Scientist: The target is the N-acetylgalactosamine-specific PTS IIA component from Bacillaceae: MDIHSLLSFLGGKEMIGIIISGHGTFAEGIYSTVKLIAGEQPNIEIVNFLEEDNCESLQEKIEKAIEKIGEQNGIVCFTDLVGGTPFKVCSTIAATNENIKVIGGTNVPMLLSSIFFREKTLNEFVSASIEQGVNNIKTFSMNTINKNCEEGI

The starting antibody Fv is: VH: EVKLEESGGGLVQPGGSMKLSCAASGFSSNYSFLNWVRQSPEKGLEWVAEIKRIFDIVAIYYAESVKERFTILRDDSKSSVYLQMNSLRAEDTGIYYCSRLKPHRGSILFGQMDVWGAGTTVTVSS VL: DIQMTQSPTSLSASVGETVTITCRTSENVGDYLTWYQQKQGKSPQVLVYNADNLEDGVPSRFSGSGSGTQYSLKINSLQPEDFGTYYCQHHSISTSTFGGGTKLEIK

This is the structural model for those sequences.
């Protein structure tokens, strides 16, 4: 099955949609890590907040992404900074749409783990994703050295 | 070479508990999708549970028939995964296999079970 | 959960015959369908993955086909070592489903 057939097939599944939005190319960059490790994922839209953007243009981009994914199974917006423009624009939209939730402070473990939670309820998806993001922020210690250097993930 | 070895099966009374082990060798504990599959003459092969691991990211899934009675546990120091089975019923009787799912390169959501252990037998009987 | 219905439930055939086993799914599984062979007293082994891809080491007399909700496993020129039980299976993000099995007996 080629990539277009895979994405079309997966797009018919009852899965929570994902929008990634952040300053500059944050959204592109963080999704590139997920794609390398986990392959293509359905119903994910990347919405950059670039220098030429403002709240209005970003809201138009987010609304187009929502229309493209479809909100019937829920959508979660992953944003870079709580209180930043992507977070605020997404939160304004979510305030009048119970099928949309917003997360700020997105990190790689949070986004990567979320692909495993897309068949949960919207609230469970958000809680599980945040938990993974928080629990996987660690510093070096001698107890964390892994002796197995396995194939490149 | 990837190998899986189950242990811990035996006879148990209805309502009892049992813990199965799956010892894994020859593949990364940092990237593994391990499954429990059971087999009985009445139902054939029946999927029981899965643990998906990518580094410290862990997702665990259960068949509806065993949800809230069975729990997957892990011990990374022994490269082992366990199936804690509580409130056992006669219909839980069967051969329990541990298997590795090989994920598809296009999407890790799918794959096939390309490595299986030899199985361990669980009998739930009065 | 996806229901997977195999037919026939059992089948008797002679060496040299061609047999076909079918698997019907309650919804489209996007060619993510696997066929397993299980010989008496052994664990299952992959024969075909992604509906029509032959696993390495599997004889070319085995072939898979189908799409959407209907899939088939064909065994040409049946050999004595082919008797056993055959299962179809679909594995997804949160669940996995096996067909009920087809027991193939050699006459």
């Amino acid at each position: 099955m080629d990539i277009h057939s895979l994405l079309s097939f997966l797009g018919g599944k009852e899965m929570i949609g994902i929008i990634i939005s952040g300053h500059g190319t944050f959204a592109e960059g963080i999704y590139s890590t997920v794609k390398l490790i986990a392959g293509e994922q359905p119903n994910i839209e990347i919405v950059n907040f670039l220098e030429e953007d403002n709240c209005e243009s970003l809201q138009e981009k987010i609304e187009k992404a929502i229309e493209k994914i479809g909100e019937q199974n829920g959508i979660v917006c992953f944003t870079d900074l709580v209180g930043g423009t992507p977070f605020k624009v997404c939160s304004t939209i979510a305030a009048t749409n119970e099928n949309i939730k917003v997360i700020g402070g997105t990190n790689v473990p949070m986004l990567l783990s979320s692909i495993f939670f897309r068949e949960k309820t919207l609230n469970e998806f958000v809680s599980a994703s945040i938990e993974q993001g928080v629990n996987n922020i660690k510093t070096f210690s001698m107890n964390t050295i892994n002796k197995n250097c396995e194939e490149g993930i | 070479e990837v190998k899986l070895e189950e242990s811990g099966g035996g006879l148990v009374q209805p309502g009892g508990s049992m813990k199965l082990s799956c010892a894994a060798s020859g593949f990364s504990s940092n990237y593994s999708f391990l499954n429990w599959v059971r087999q009985s003459p009445e139902k054939g092969l029946e999927w029981v549970a899965e643990i998906k691991r990518i580094f410290d990211i862990v997702a665990i899934y259960y068949a509806e028939s065993v949800k809230e009675r069975f729990t997957i546990l892990r011990d990374d120091s022994k490269s082992s995964v366990y199936l804690q089975m509580n409130s056992l019923r006669a219909e839980d009787t069967g051969i329990y296999y541990c298997s590795r799912l090989k994920p598809h390169r296009g999407s890790i959501l799918f794959g096939q079970m390309d490595v299986w252990g030899a199985g361990t037998t669980v009998t739930v009987s009065s | 959960d996806i229901q997977m219905t195999q037919s026939p439930t059992s089948l008797s055939a002679s060496v040299g015959e061609t047999v076909t086993i079918t698997c019907r799914t309650s919804e489209n599984v996007g060619d993510y369908l696997t066929w397993y062979q299980q010989k008496q007293g052994k664990s299952p082994q992959v024969l075909v993955y992604n509906a029509d891809n032959l696993e390495d080491g599997v004889p070319s007399r085995f072939s898979g086909s189908g799409s959407g909700t209907q899939y088939s496993l064909k065994i040409n020129s049946l050999q004595p070592e082919d008797f056993g039980t055959y299962y179809c299976q679909h594995h997804s993000i949160s669940t996995s489903t096996f067909g009920g099995g087809t027991k193939l007996e050699i006459k």

Where do they meet?

Colleague: At a hydrophobic helical surface including target Leu6, Phe9, Leu10, Ile37 and Phe116, bordered by charged loop residues such as Glu40 and Glu119. Binder residues carry VH or VL here, the rest are the target's, and numbering is sequential along each chain. Every structure and binding outcome is computed, not measured.

Scientist: Consider VH F55Y with VL Y32L. Do they raise, lower or preserve binding?

Colleague: They raise predicted binding, making this candidate the incumbent, the design we build on. In CDR-H2, VH Tyr55 loses phenylalanine's contact with Ile153. In CDR-L1, the smaller VL Leu32 keeps Met1 and Leu6 but releases Phe9, while VL Glu27 gains a salt bridge to Lys13. Neither replacement can be credited alone.

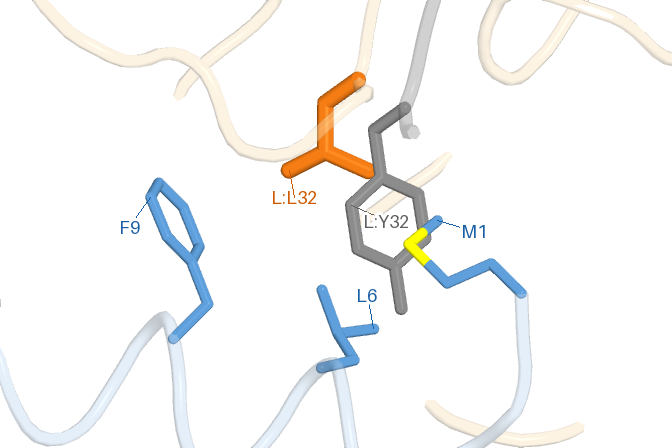
VL Y32L beside Met1, Leu6 and Phe9, with the old side chain gray, the new orange and target residues blue. Each close-up shows one of several predicted models, with close polar atoms joined by dashes; the discussion ignores those that don't recur across predictions.

Scientist: Would VH Y31N with VL V29L make a stronger or weaker candidate?

Colleague: Neither; it is predicted to be equivalent, so the incumbent stays. In CDR-H1, VH Tyr31 hydrogen-bonds to the Ile37 backbone, whereas the shorter asparagine only grazes Gly152 and Ile153. VL Leu29 remains peripheral. New packing elsewhere against Leu112 and Phe116 may compensate.

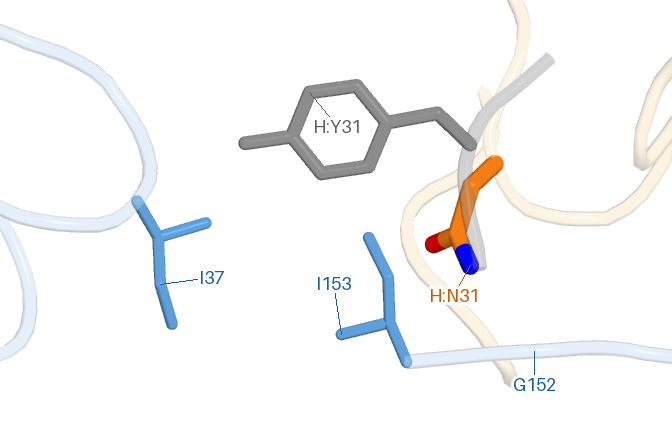
VH Y31N with target Ile37, Gly152 and Ile153.

Scientist: Do VH S29Q and VL S94N undermine what the incumbent does well?

Colleague: No, predicted binding keeps pace, though neither is adopted. VH Gln29 loses a backbone hydrogen bond to Glu150. In CDR-L3, VL Asn94, a donor like serine, preserves the hydrogen bond to Glu119.

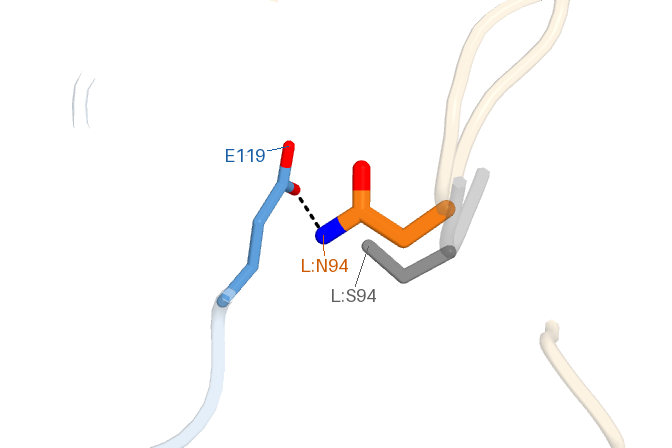
VL S94N with target Glu119.

Scientist: How would you describe the impact of VH S29F with VH G106R?

Colleague: Positive, by prediction, and both are carried forward. VH Phe29 gives up Glu150 and finds no lasting partner. In CDR-H3, where glycine only brushed the target, VH Arg106 rests against Ile3 and engages Glu40 through a salt bridge and a backbone hydrogen bond. The pose shifts, with VH Ser107 also bonding to Glu40 and VH Leu109 meeting Leu10. Charge pairing plausibly helps, though it is not tested alone.

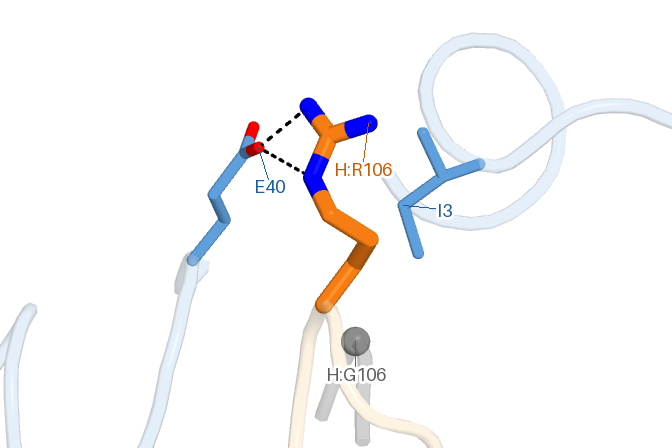
VH G106R with target Ile3 and Glu40.

Scientist: Following VH R106G and VH F110Y, how does the binder compare?

Colleague: It is predicted to bind worse than the incumbent. Glycine keeps the backbone bond to Glu40 but cannot form the salt bridge. VH Phe110 lies against Ile3, Leu6, Leu7 and Leu10, while the more polar tyrosine retains only Leu10. Either loss could matter.

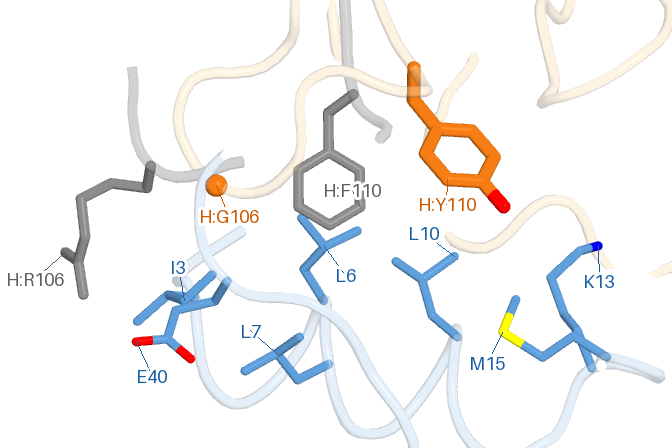
VH R106G and F110Y with target Ile3, Leu6, Leu7, Leu10 and Glu40.

Scientist: How do VH N30S and VH L34M alter recognition?

Colleague: Predicted recognition is essentially unchanged, so the incumbent stands. Neither CDR-H1 position had a stable contact. VH Met34 still has none, and VH Ser30 adds hydrogen bonding to Glu150 without evident benefit.

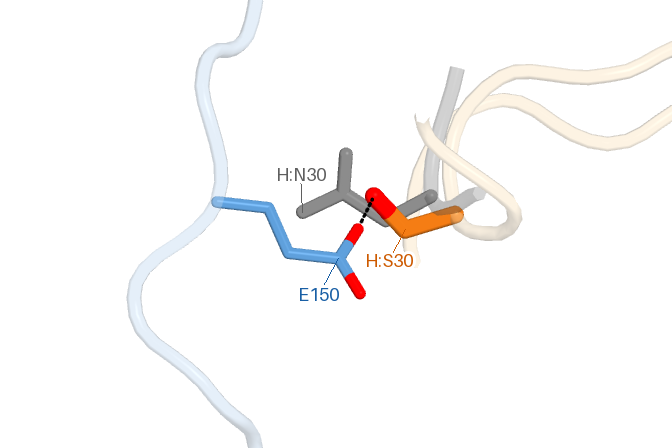
VH N30S with target Glu150.

Scientist: Consider VL V29K with VL N50H. Does binding rise, fall or hold?

Colleague: It is predicted to fall. VL Lys29 trades a glancing contact with Phe9 for others at Leu10 and Glu14, and VL His50 in CDR-L2 sits more firmly on Leu6. However, the salt bridges to Lys13 and Glu40 disappear, which may outweigh that packing.

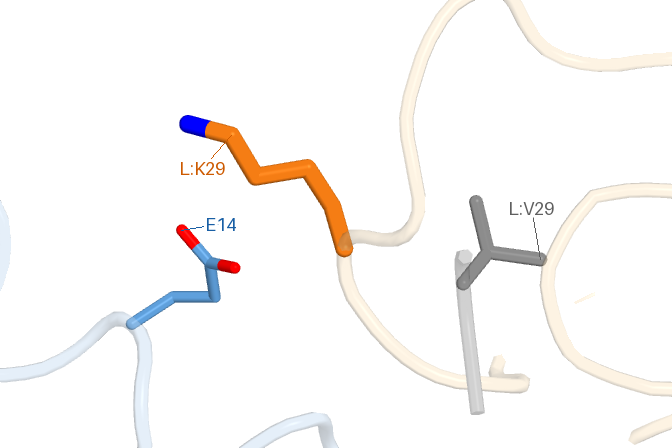
VL V29K near target Glu14, with the old binder laid onto the new pose.

Scientist: Would VH I108K with VL I93P be stronger or weaker?

Colleague: Far weaker, the predictions say. VH Lys108 still holds Ala38 but loses Ile115 and Phe116, and VL Pro93 also leaves Phe116. The Glu40 salt bridge goes too. A charged side chain probably suits this greasy patch poorly, though proline may share the blame.

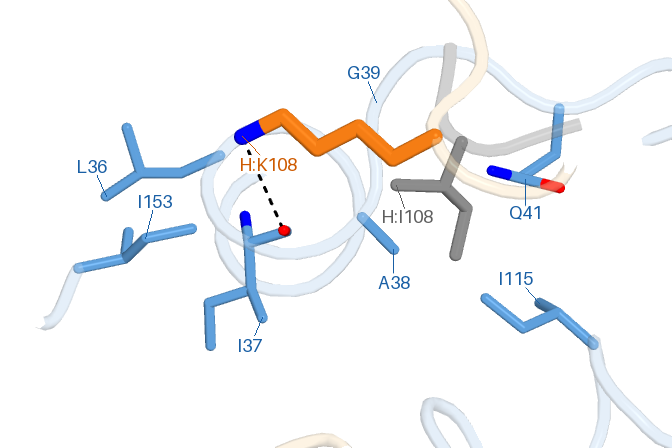
VH I108K with target Ile37, Ala38 and Ile115.

Scientist: Do VH K52F and VH I57T undermine the incumbent's strengths?

Colleague: Yes, predicted binding drops sharply. Both original CDR-H2 residues touch Phe116, and VH Ile57 also covers Pro109, Leu112 and Ser113. Smaller, polar threonine may serve that surface badly, but no reliable pose emerges to show it.

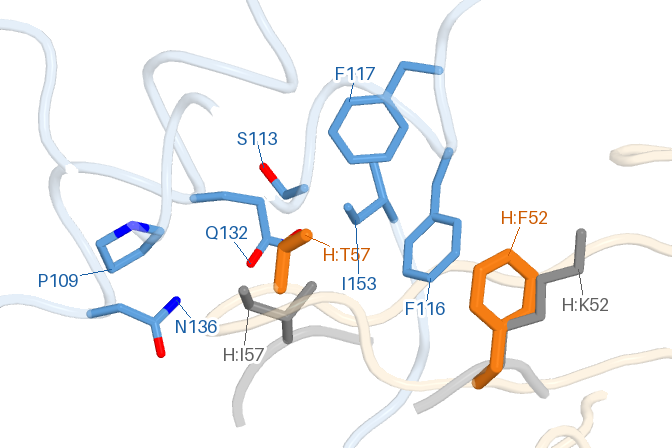
VH K52F and I57T laid onto the earlier pose, near target Pro109, Ser113 and Phe116.

Scientist: What is the impact of VL D31E with VL L32F?

Colleague: Negative, as modelled. VL Glu31 stays on Met1 and adds a bond to its backbone. VL Leu32 now spans Leu6, Phe9 and Leu10 in the incumbent, but phenylalanine misses Leu10. VH Leu109 also loses Leu10 and the Glu40 salt bridge breaks, suggesting that CDR-H3 is disturbed.

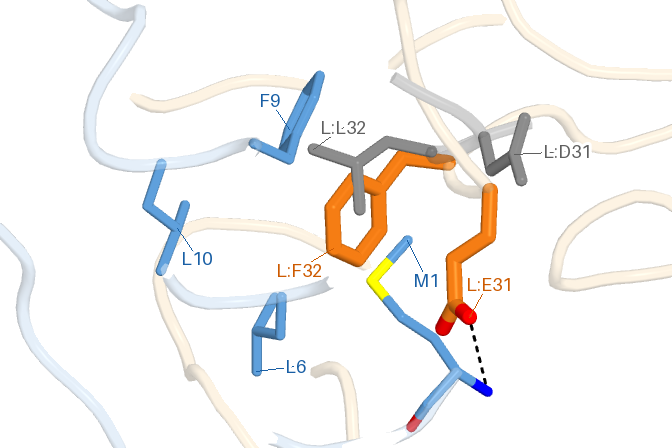
VL D31E and L32F with target Met1, Leu6, Phe9 and Leu10.

Scientist: Following VH L109S and VL N28Y, how does the candidate compare?

Colleague: It is expected to bind far worse. VH Leu109 normally nestles against Leu10, Gln41 and Pro42, and VL Asn28 against Phe9. Serine removes hydrophobic surface and tyrosine adds bulk, but without a dependable pose the cause is uncertain.

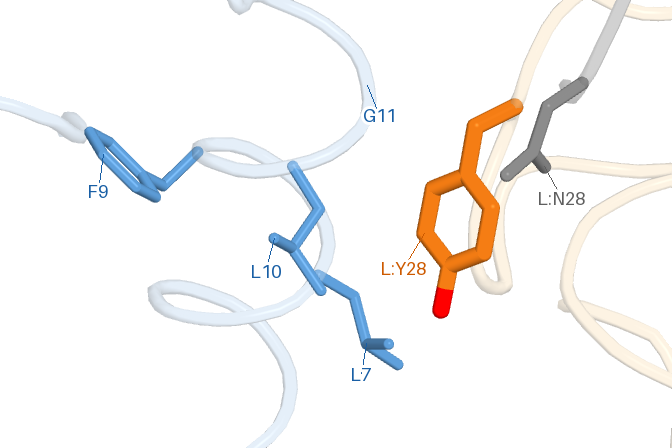
VL N28Y with target Leu7, Phe9 and Leu10.

Scientist: How does VH K52S with VL N28Y alter recognition?

Colleague: Predicted recognition worsens greatly. Serine lacks the reach of VH Lys52 toward Phe116, and tyrosine might crowd Phe9, though the binder cannot be placed confidently. Both candidates carrying VL Tyr28 fare badly, but neither isolates it.

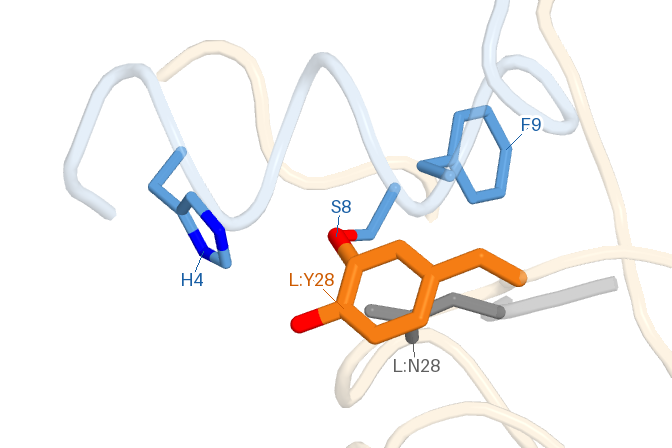
VL N28Y with target His4, Ser8 and Phe9.

Scientist: Consider VH I108Y with VL N50M. Is binding raised, lowered or preserved?

Colleague: Lowered, by prediction. VH Tyr108 lies against Ala38 and Gly39, losing Ile115, Phe116 and the backbone bond to Ala38. The neighbouring bonds to Glu40 vanish too. VL Met50 skims Leu6 as asparagine did, so the bulky ring seems the likelier cause.

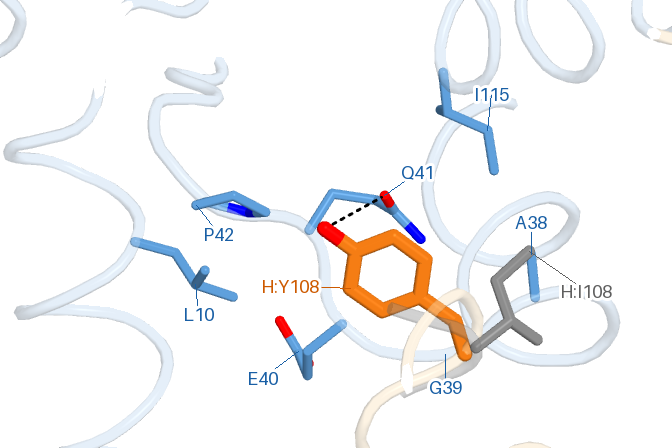
VH I108Y with target Ala38, Gly39, Glu40 and Ile115.

Scientist: Would VH R106I with VH S107R make a stronger or weaker candidate?

Colleague: Much weaker, as computed. Both original residues bond to Glu40. Moving the positive charge one position along apparently cannot substitute, although there is no trustworthy pose to inspect.

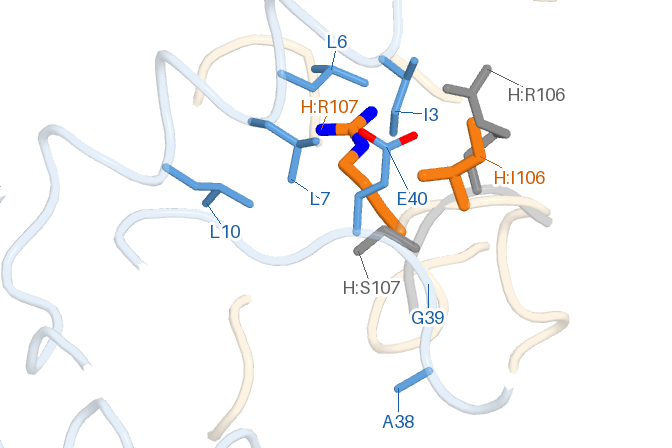
VH R106I and S107R laid onto the earlier pose, near target Ile3, Leu6 and Glu40.

Scientist: Do VL L32F and VL S92H undermine what the incumbent does well?

Colleague: Yes, predicted binding declines. Phenylalanine again misses Leu10, and the Glu40 salt bridge is again absent. VL His92 also forfeits serine's hydrogen bond to Glu119, perhaps because its ring fits less well than a small hydroxyl.

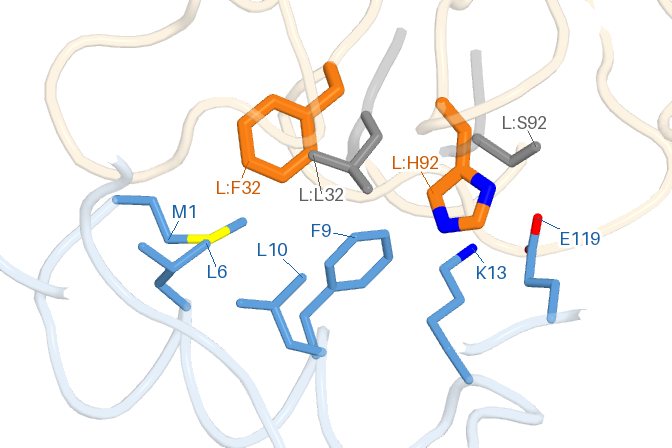
VL L32F and S92H with target Leu6, Phe9, Leu10, Lys13 and Glu119.

Scientist: How would you describe the impact of VH D56N with VL L32G?

Colleague: Negative, according to the predictions. Neutral VH Asn56 loses the salt bridge to Lys138 and merely grazes Asn136. VL Gly32 has no side chain to cover Leu6, Phe9 and Leu10. The Glu40 salt bridge and some bonding to Glu119 also go, so several losses may contribute.

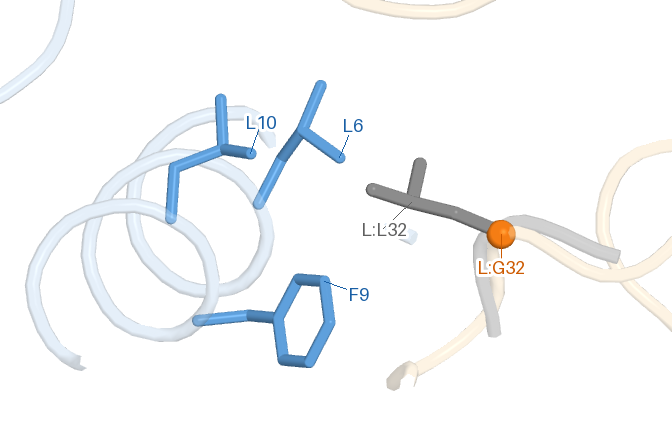
VL L32G with target Leu6, Phe9 and Leu10.

Scientist: Following VH I54E and VH F110M, how does the binder compare?

Colleague: It is predicted to bind far worse. VH Ile54 sits among Ile37, Leu112 and Phe116, where burying glutamate's charge would probably be costly. Methionine removes the ring lying along the target's first helix. No convincing pose forms, so both explanations are tentative.

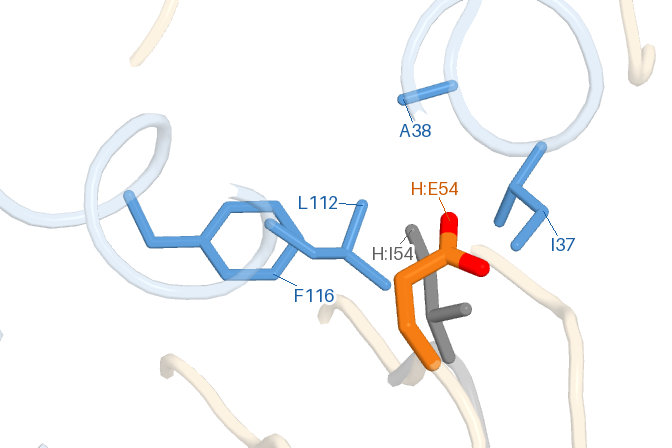
VH I54E with target Ile37, Ala38, Leu112 and Phe116.

Scientist: Which design is best overall?

Colleague: The one carrying VH S29F, F55Y and G106R with VL Y32L. Its predicted binding is far better than the starting design's, with moderate confidence in the interface: VH: EVKLEESGGGLVQPGGSMKLSCAASGFSFNYSFLNWVRQSPEKGLEWVAEIKRIYDIVAIYYAESVKERFTILRDDSKSSVYLQMNSLRAEDTGIYYCSRLKPHRRSILFGQMDVWGAGTTVTVSS VL: DIQMTQSPTSLSASVGETVTITCRTSENVGDLLTWYQQKQGKSPQVLVYNADNLEDGVPSRFSGSGSGTQYSLKINSLQPEDFGTYYCQHHSISTSTFGGGTKLEIK

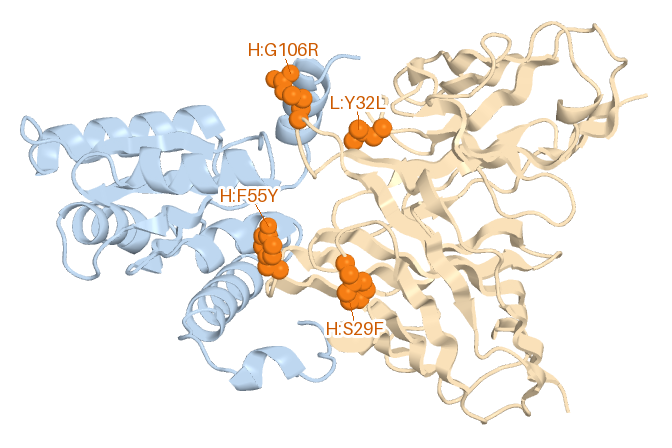
The final complex, with the target pale blue, the binder pale orange and side chains that differ from the start as orange spheres.

Scientist: What does this target want from a binder?

Colleague: The predictions favor aliphatic side chains around Phe116, supplied by VH Ile54, VH Ile57, VH Ile108 and VL Ile93, and hydrophobic cover for the first helix from VH Leu109, VH Phe110 and VL Leu32. At the edges they favor complementary charges: VH Arg106 with Glu40, VH Asp56 with Lys138 and VL Glu27 with Lys13. Small hydrogen-bond donors at VL 92 and VL 94 suit Glu119.

Because replacements come in pairs, individual preferences are inferred. Still, the predictions favor keeping VH Lys52 and VL Asn28, and avoiding charge in the hydrophobic patch, tyrosine at VH 108, phenylalanine or glycine at VL 32, and changes that break the Glu40 salt bridge.